# Redesigning a nanobody against a cyclic nucleotide-gated potassium channel

The target is a cyclic nucleotide-gated potassium channel from Granulosicoccus.

Target sequence, possibly a single domain: MSIEDEYEILSRIELFESLESVQLKRLIFVSQRYQLQAGEYLFRQNDACNRVFAILQGECSVLVNTNHGEIALAVQGVGDLVGEMAAISGEPRNASIRANTACEVIGFEASDFISTVTNHPDTALMMMKILSERMAILRRQLDTLRNKQLNQ

Starting nanobody, numbered sequentially: QVQLQESGGGLVMTGGSLRLSCAVSGRTLSLKLLAWFRQAPGKEREFVSGMRADGGSTYSADSVKDRFTISRDKTKNTVYLQMNSLKPEDTAVYYCAAVTFSLFGPISNADNFYYWGQGTQVTVSS

In silico complex, binder last:
């Protein structure tokens, strides 16, 4: 996959929408590429976070450990960022990522990702908007679940 | 920060057709799921048809499966519901719904959708 093909995929990620092309290309230039076979883990829940990833080809599952085993929460595909929340918070991985198909993945050092977001005010603002929206959505879903439990 | 505006509702004869449109604005690159729901007077809101925003699979309620088709034009940021062979039972307010962050769950569950339009009335007369 060429650098231009990678740029086309990554430029469509909402977080990077306001990033100038030179800035995104610099991030791509310092990144690492990873190949996964189906069933391979990119990282596991509770691993130390040192990279943020984007999916260039293929599909992955987001998995969490429960008292009843490992369960799937979501599927992520081409153009999805993976592991960005742990990089922002500085916490260990809160989920595992497992390839469902053969995958090509690009990885950014967490420090390079954070520097890119924080040194570009419009990108930092976009991150805040994304996080604020996720909090609002999760709060509404939590309120819905709480109301259902109270009515039982 | 997604805004939805439905249009195309109105009065139509049994057996007729209508095409509903939903203009989507705001943070459209983050869209994950898109759907149509409807609510008839005195009834609960029900799922009509939905799709993954990335152009993947579409899903429809059994009652409309062979008659209604959801589609999307990404260049116009518009979601459509083509309604054919309309019946009086299809009379309802039709709502466009979307979400930009979704946990695991069926597309037919209204609780999975955060953004809603104000609705457009469809009335099917005998």

All structures and outcomes here are computed, so they are plausible estimates rather than measurements.

## Round 1: F101→Y + Y114→W + Y115→M

Can three aromatic residues in the binder's CDR3 loop change together?

Result: Predicted binding is greatly reduced. Originally, F101 touches target R134 and L138, Y114 lies against target A136, I137 and R140, and Y115 hydrogen-bonds to target E133. The variant cannot be placed reliably, and no single replacement can be blamed.

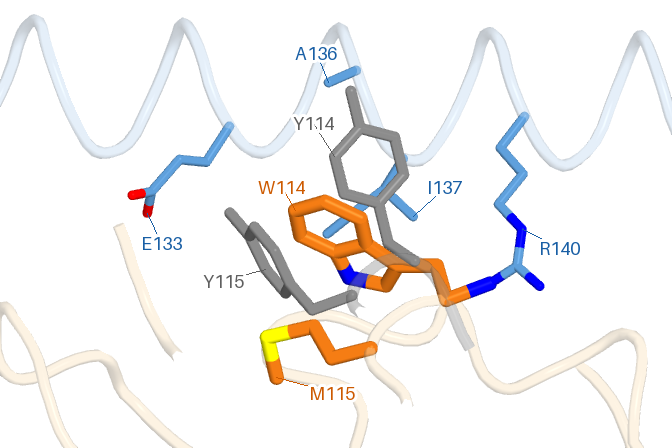
Y114→W and Y115→M beside target E133, A136, I137 and R140, with old side chains gray, new ones orange and target residues blue. Only one of the repeated predictions is pictured each time, with dashes for its possible hydrogen bonds; the discussion ignores those that don't recur across predictions.

## Round 2: F101→K

What does lysine alone do at position 101?

Result: The design is predicted to bind far more weakly, with no dependable binding geometry. A positive charge probably suits neither positive R134 nor hydrophobic L138 on the target. The starting design remains the baseline.

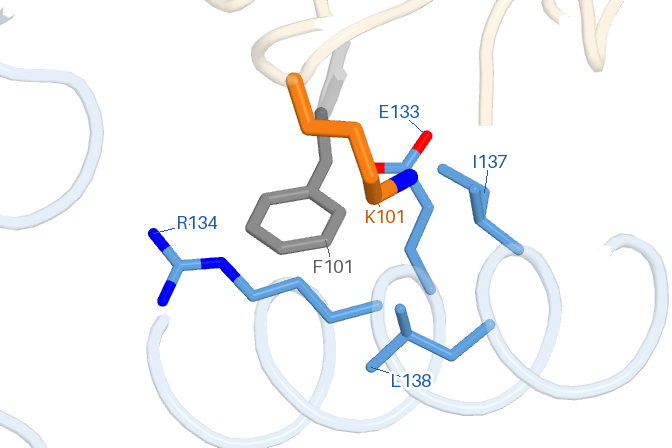
F101→K overlaid on the earlier pose, near target R134, I137 and L138.

## Round 3: L29→R + F104→T + N112→L

What follows from one replacement in CDR1 and two in CDR3?

Result: The modelled interface improves, making this the baseline. Where L29 only touched target E17, R29 forms a salt bridge, and it also bonds to the target's S11 backbone. T104 keeps the backbone pairing with target L73, while its hydroxyl bonds to the backbone of L73 and A74. Residue 112 grazes target Q141 either way. The added polar contacts may share the credit.

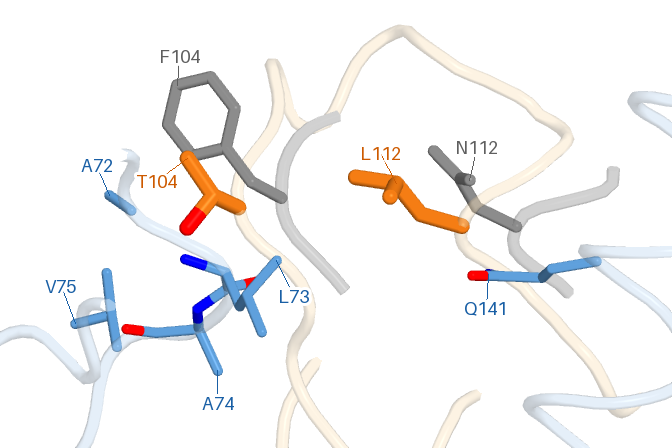
F104→T and N112→L with target A72 to V75 and Q141.

## Round 4: S102→N

Does a somewhat larger polar residue suit this CDR3 position?

Result: Predicted binding is improved, and N102 joins the baseline. It retains serine's backbone hydrogen bond with target strand residue V75 and adds packing there. That apparently outweighs losses in CDR1, including R29's salt bridge.

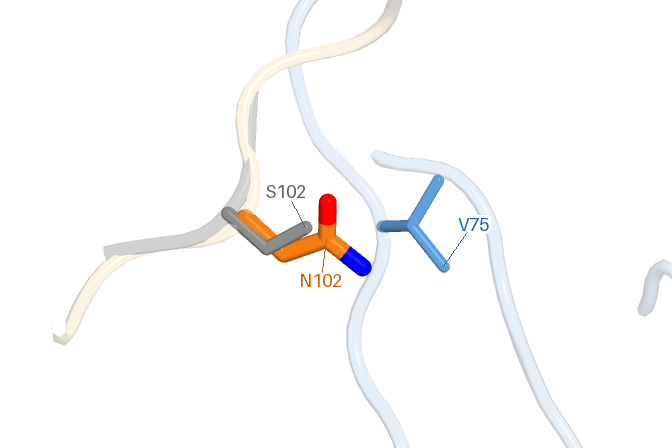
S102→N beside target V75.

## Round 5: R52→S + Y115→F

What happens without a CDR2 charge and a CDR3 hydroxyl?

Result: The modelled interface deteriorates, so neither replacement stays. S52 gives up a salt bridge to target E59, and F115 still touches target E133 but loses the hydrogen bond. Either loss could matter.

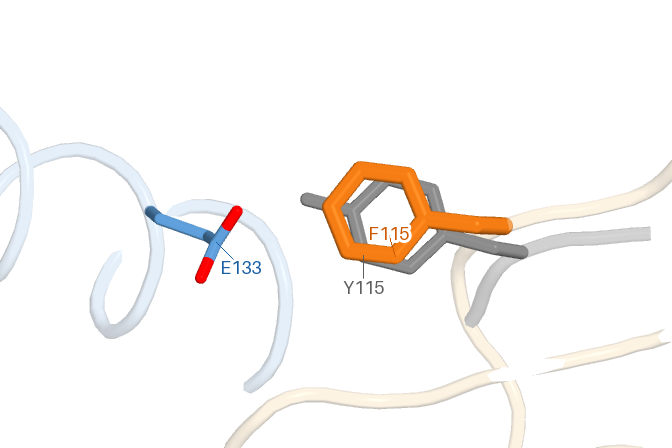
Y115→F beside target E133.

## Round 6: F101→L + D111→Y

How does CDR3 fare with one ring removed and another added?

Result: This design is predicted to bind more tightly and becomes the baseline. L101 keeps target R134 and L138 and trades A74 for I137, a hydrophobic match for leucine. D111 touched target T144 and paired with K148; Y111 instead lies against target R140 and hydrogen-bonds to it and D143. Either new fit along the helix may help.

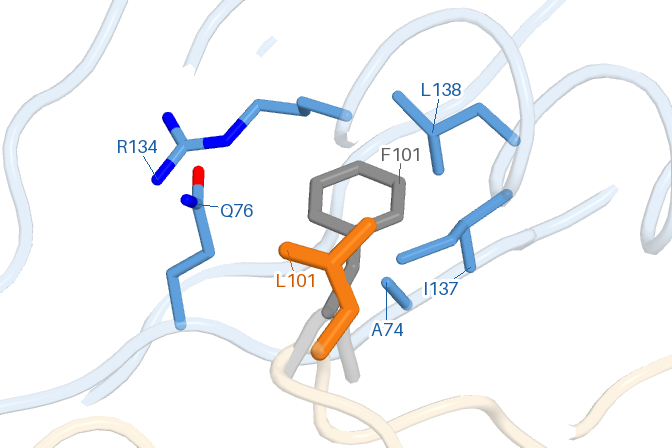
F101→L among target A74, R134, I137 and L138.

## Round 7: F113→Y

Does an extra hydroxyl matter at CDR3 position 113?

Result: Predicted binding falls sharply, and the baseline stands. Both residues use their backbone to bond to target R140. Binder L103 and T104 lose packing against target I137 and A74 respectively, but other contacts form, leaving the size of the drop unexplained.

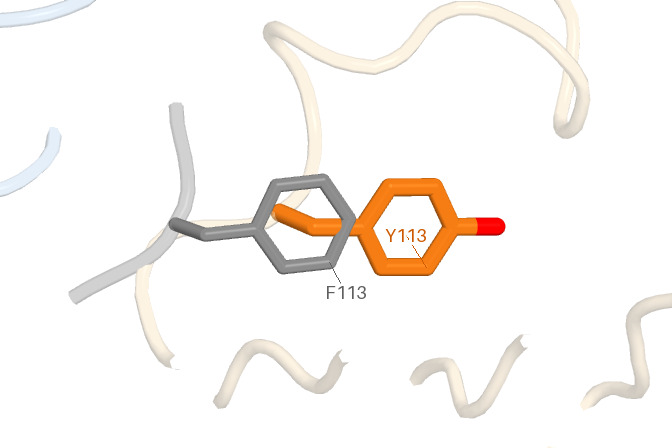
F113→Y, with no target residue near enough to draw.

## Round 8: Y114→F

What about removing the neighbouring tyrosine's hydroxyl?

Result: Predicted binding is essentially unchanged, and the baseline keeps Y114. Both rings rest against target E133, I137 and R140, with F114 also reaching A136. The ring seems to do the work.

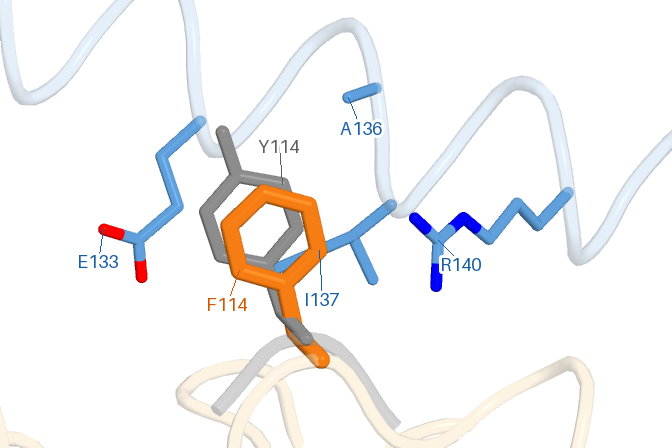
Y114→F against target E133, A136, I137 and R140.

## Round 9: R29→F + V99→S + L112→M

How does a CDR1 aromatic combine with serine and methionine in CDR3?

Result: The modelled interface deteriorates badly, and all three are dropped. Baseline R29 is again paired with target E17, a bridge phenylalanine cannot make. S99 loses valine's hydrophobic contact with target I137. L112 by now leans on target R140 and Q141, whereas M112 only brushes Q141.

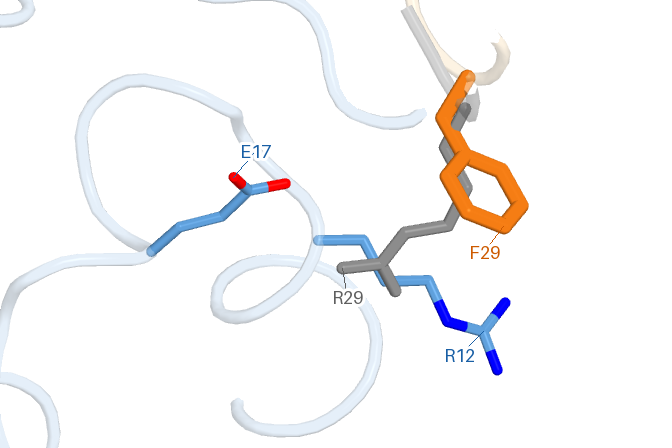
R29→F near target R12 and E17.

## Round 10: N102→W + T104→Y + F113→Q

What if CDR3 gains two rings and loses another?

Result: Much weaker binding is predicted, so the baseline holds. N102 and T104 pair with the target strand spanning A72 to V75, and F113 bonds to target R140. Bulky rings may disrupt the strand pairing, but the variant's placement is too uncertain to tell.

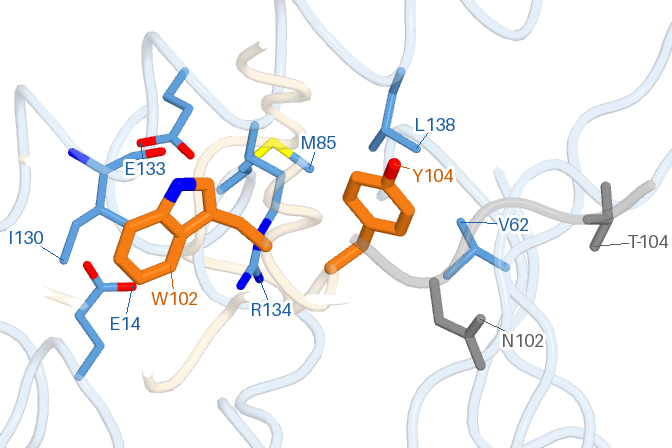
T104→Y and N102→W overlaid on the earlier pose, with target residues including V62, M85, R134 and L138.

## Round 11: I107→V + F113→Y

Does Y113 behave differently with a smaller residue at CDR3 position 107?

Result: Predicted binding is again far below the baseline. Neither residue at 107 holds a steady target contact, and Y113 keeps its backbone bond. The packing losses of round 7 recur, suggesting an indirect effect of Y113.

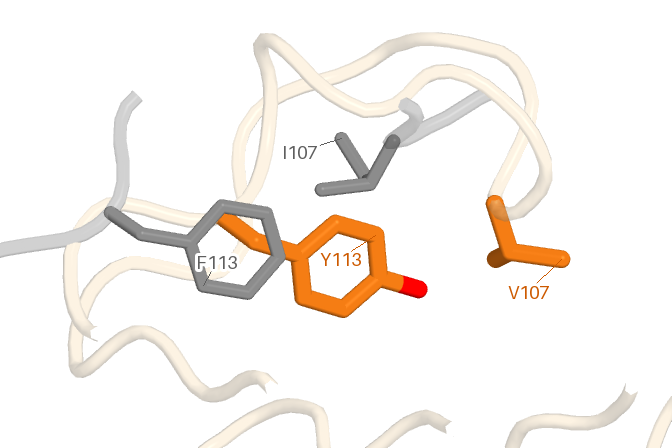
F113→Y and I107→V, with no target residue close enough to show.

## Round 12: S30→Y + T100→K + L103→D

What do a CDR1 tyrosine and two CDR3 charges bring?

Result: The design is predicted to bind much more weakly and is set aside. S30 and T100 hydrogen-bonded to target E14 and E133 respectively; K100 bridges to both, and Y30 bonds to target E17. D103 abandons leucine's packing against target I137 and Q141, pairing with R134 but approaching negative E84. The binder shifts, and lost packing and repulsion may outweigh the new salt bridges.

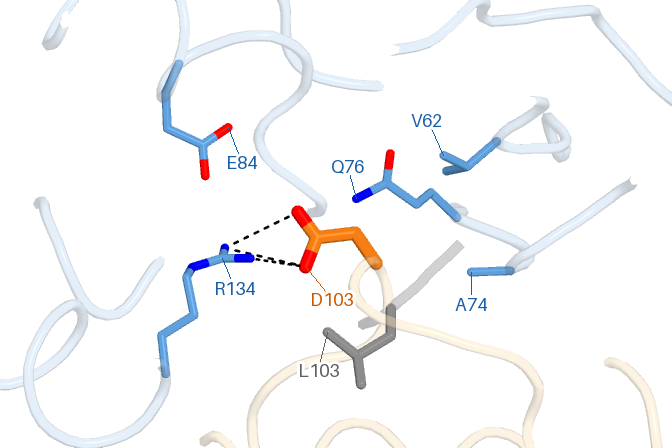
L103→D near target E84 and R134, with the old binder overlaid on the new pose.

## Round 13: S30→E + Y111→I

Do glutamate in CDR1 and isoleucine in CDR3 fit?

Result: Predicted binding is strongly reduced, and neither is kept. E30 exchanges a hydrogen bond to target E14 for a like-charge encounter. I111 touches target Q141, T144 and L145 but forfeits tyrosine's contacts with R140 and D143.

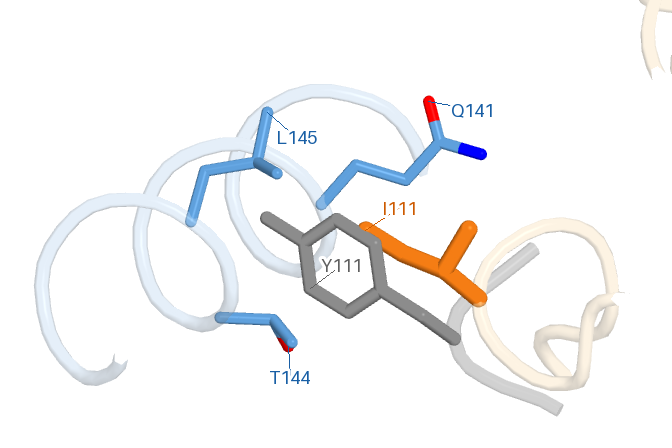
Y111→I near target Q141, T144 and L145, with the old binder overlaid on the new pose.

## Round 14: L101→I + N109→G + Y111→H

How does CDR3 respond to a leucine isomer, a glycine and a smaller ring?

Result: The modelled interface worsens greatly, leaving the baseline in place. I101 touches the same residues as leucine, and G109 loses only a glancing contact with target T144. H111 bonds to target T144 instead of D143 and loses packing against R140. That change, or glycine's flexibility, might be responsible.

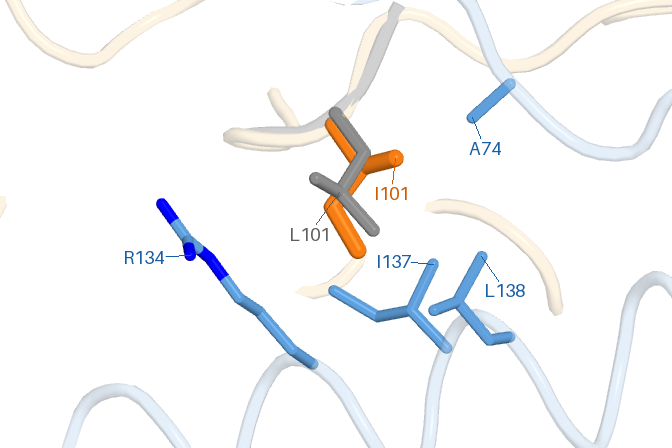
L101→I among target A74, R134, I137 and L138.

## Round 15: S30→Y + L33→I + F113→Y

What happens when two CDR1 replacements accompany Y113?

Result: Predicted binding is improved, and all three enter the baseline. In place of serine's bond to target E14, Y30 rests on target E14 and E17 and hydrogen-bonds to E17 and the R12 backbone. Residue 33 still has no lasting target contact, and residue 113 keeps its backbone bond. Y30 is a plausible contributor, but both tyrosines also appear in losing designs, so context evidently matters.

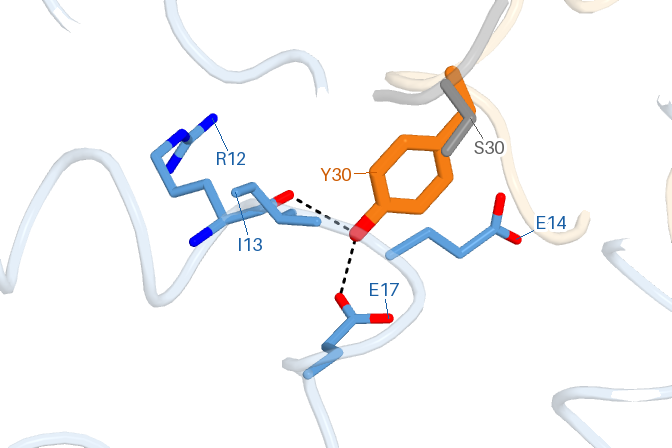
S30→Y beside target R12, I13, E14 and E17.

## Round 16: L103→S + Y111→L

Do smaller side chains suit these two CDR3 positions?

Result: Far weaker binding is predicted, and both are rejected. S103 loses leucine's hold on target I137 and Q141. L111 touches target T144 but lacks tyrosine's packing against R140 and bond to D143. The binder shifts, shedding some CDR1 contacts too.

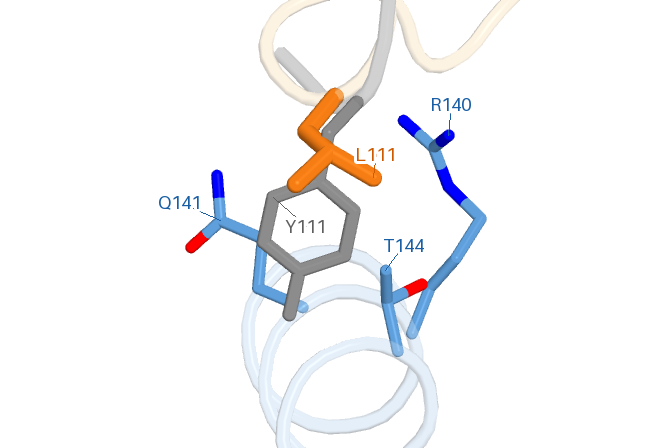
Y111→L near target R140, Q141 and T144, with the old binder overlaid on the new pose.

## The final design

The best design comes from round 15 and is predicted to bind far more tightly than the start, with a confidently modelled interface. It carries L29→R + S30→Y + L33→I + F101→L + S102→N + F104→T + D111→Y + N112→L + F113→Y.

Final sequence: QVQLQESGGGLVMTGGSLRLSCAVSGRTRYLKILAWFRQAPGKEREFVSGMRADGGSTYSADSVKDRFTISRDKTKNTVYLQMNSLKPEDTAVYYCAAVTLNLTGPISNAYLYYYWGQGTQVTVSS

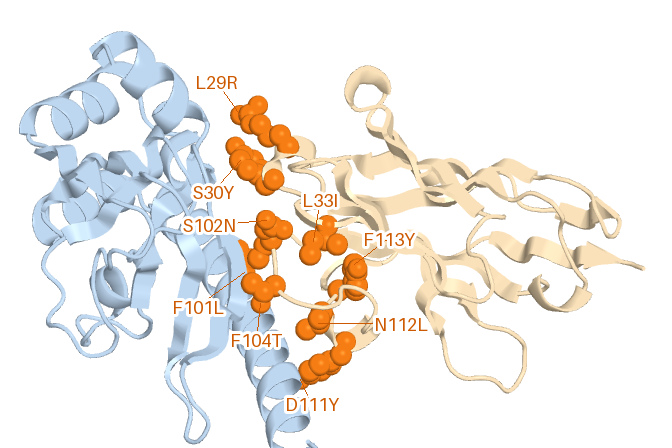
The final complex, with the target pale blue, the binder pale orange and changed side chains as orange spheres.

## What this target wants

The predictions favor hydrophobic CDR3 side chains around target I137: V99, L101, L103 and a ring at 114, either tyrosine or phenylalanine. Modest-sized polar N102 and T104 suit the target strand, while Y111 offers both packing against target R140 and a hydrogen bond to D143.

Around this core, the favored design meets the target's acidic residues with positive charges or hydroxyls. Binder R27 pairs with E14 and E133, R29 with E17, and K32 with D80. Binder Y30 hydrogen-bonds to target E17, and binder T100 and Y115 to target E133.

The predictions disfavor lysine at 101, and Y113 without its CDR1 companions. Judging only from combined replacements, they also discourage small polar residues at 99 or 103, large rings at 102 and 104, an acid at 30, and replacing Y111 with isoleucine, leucine or histidine.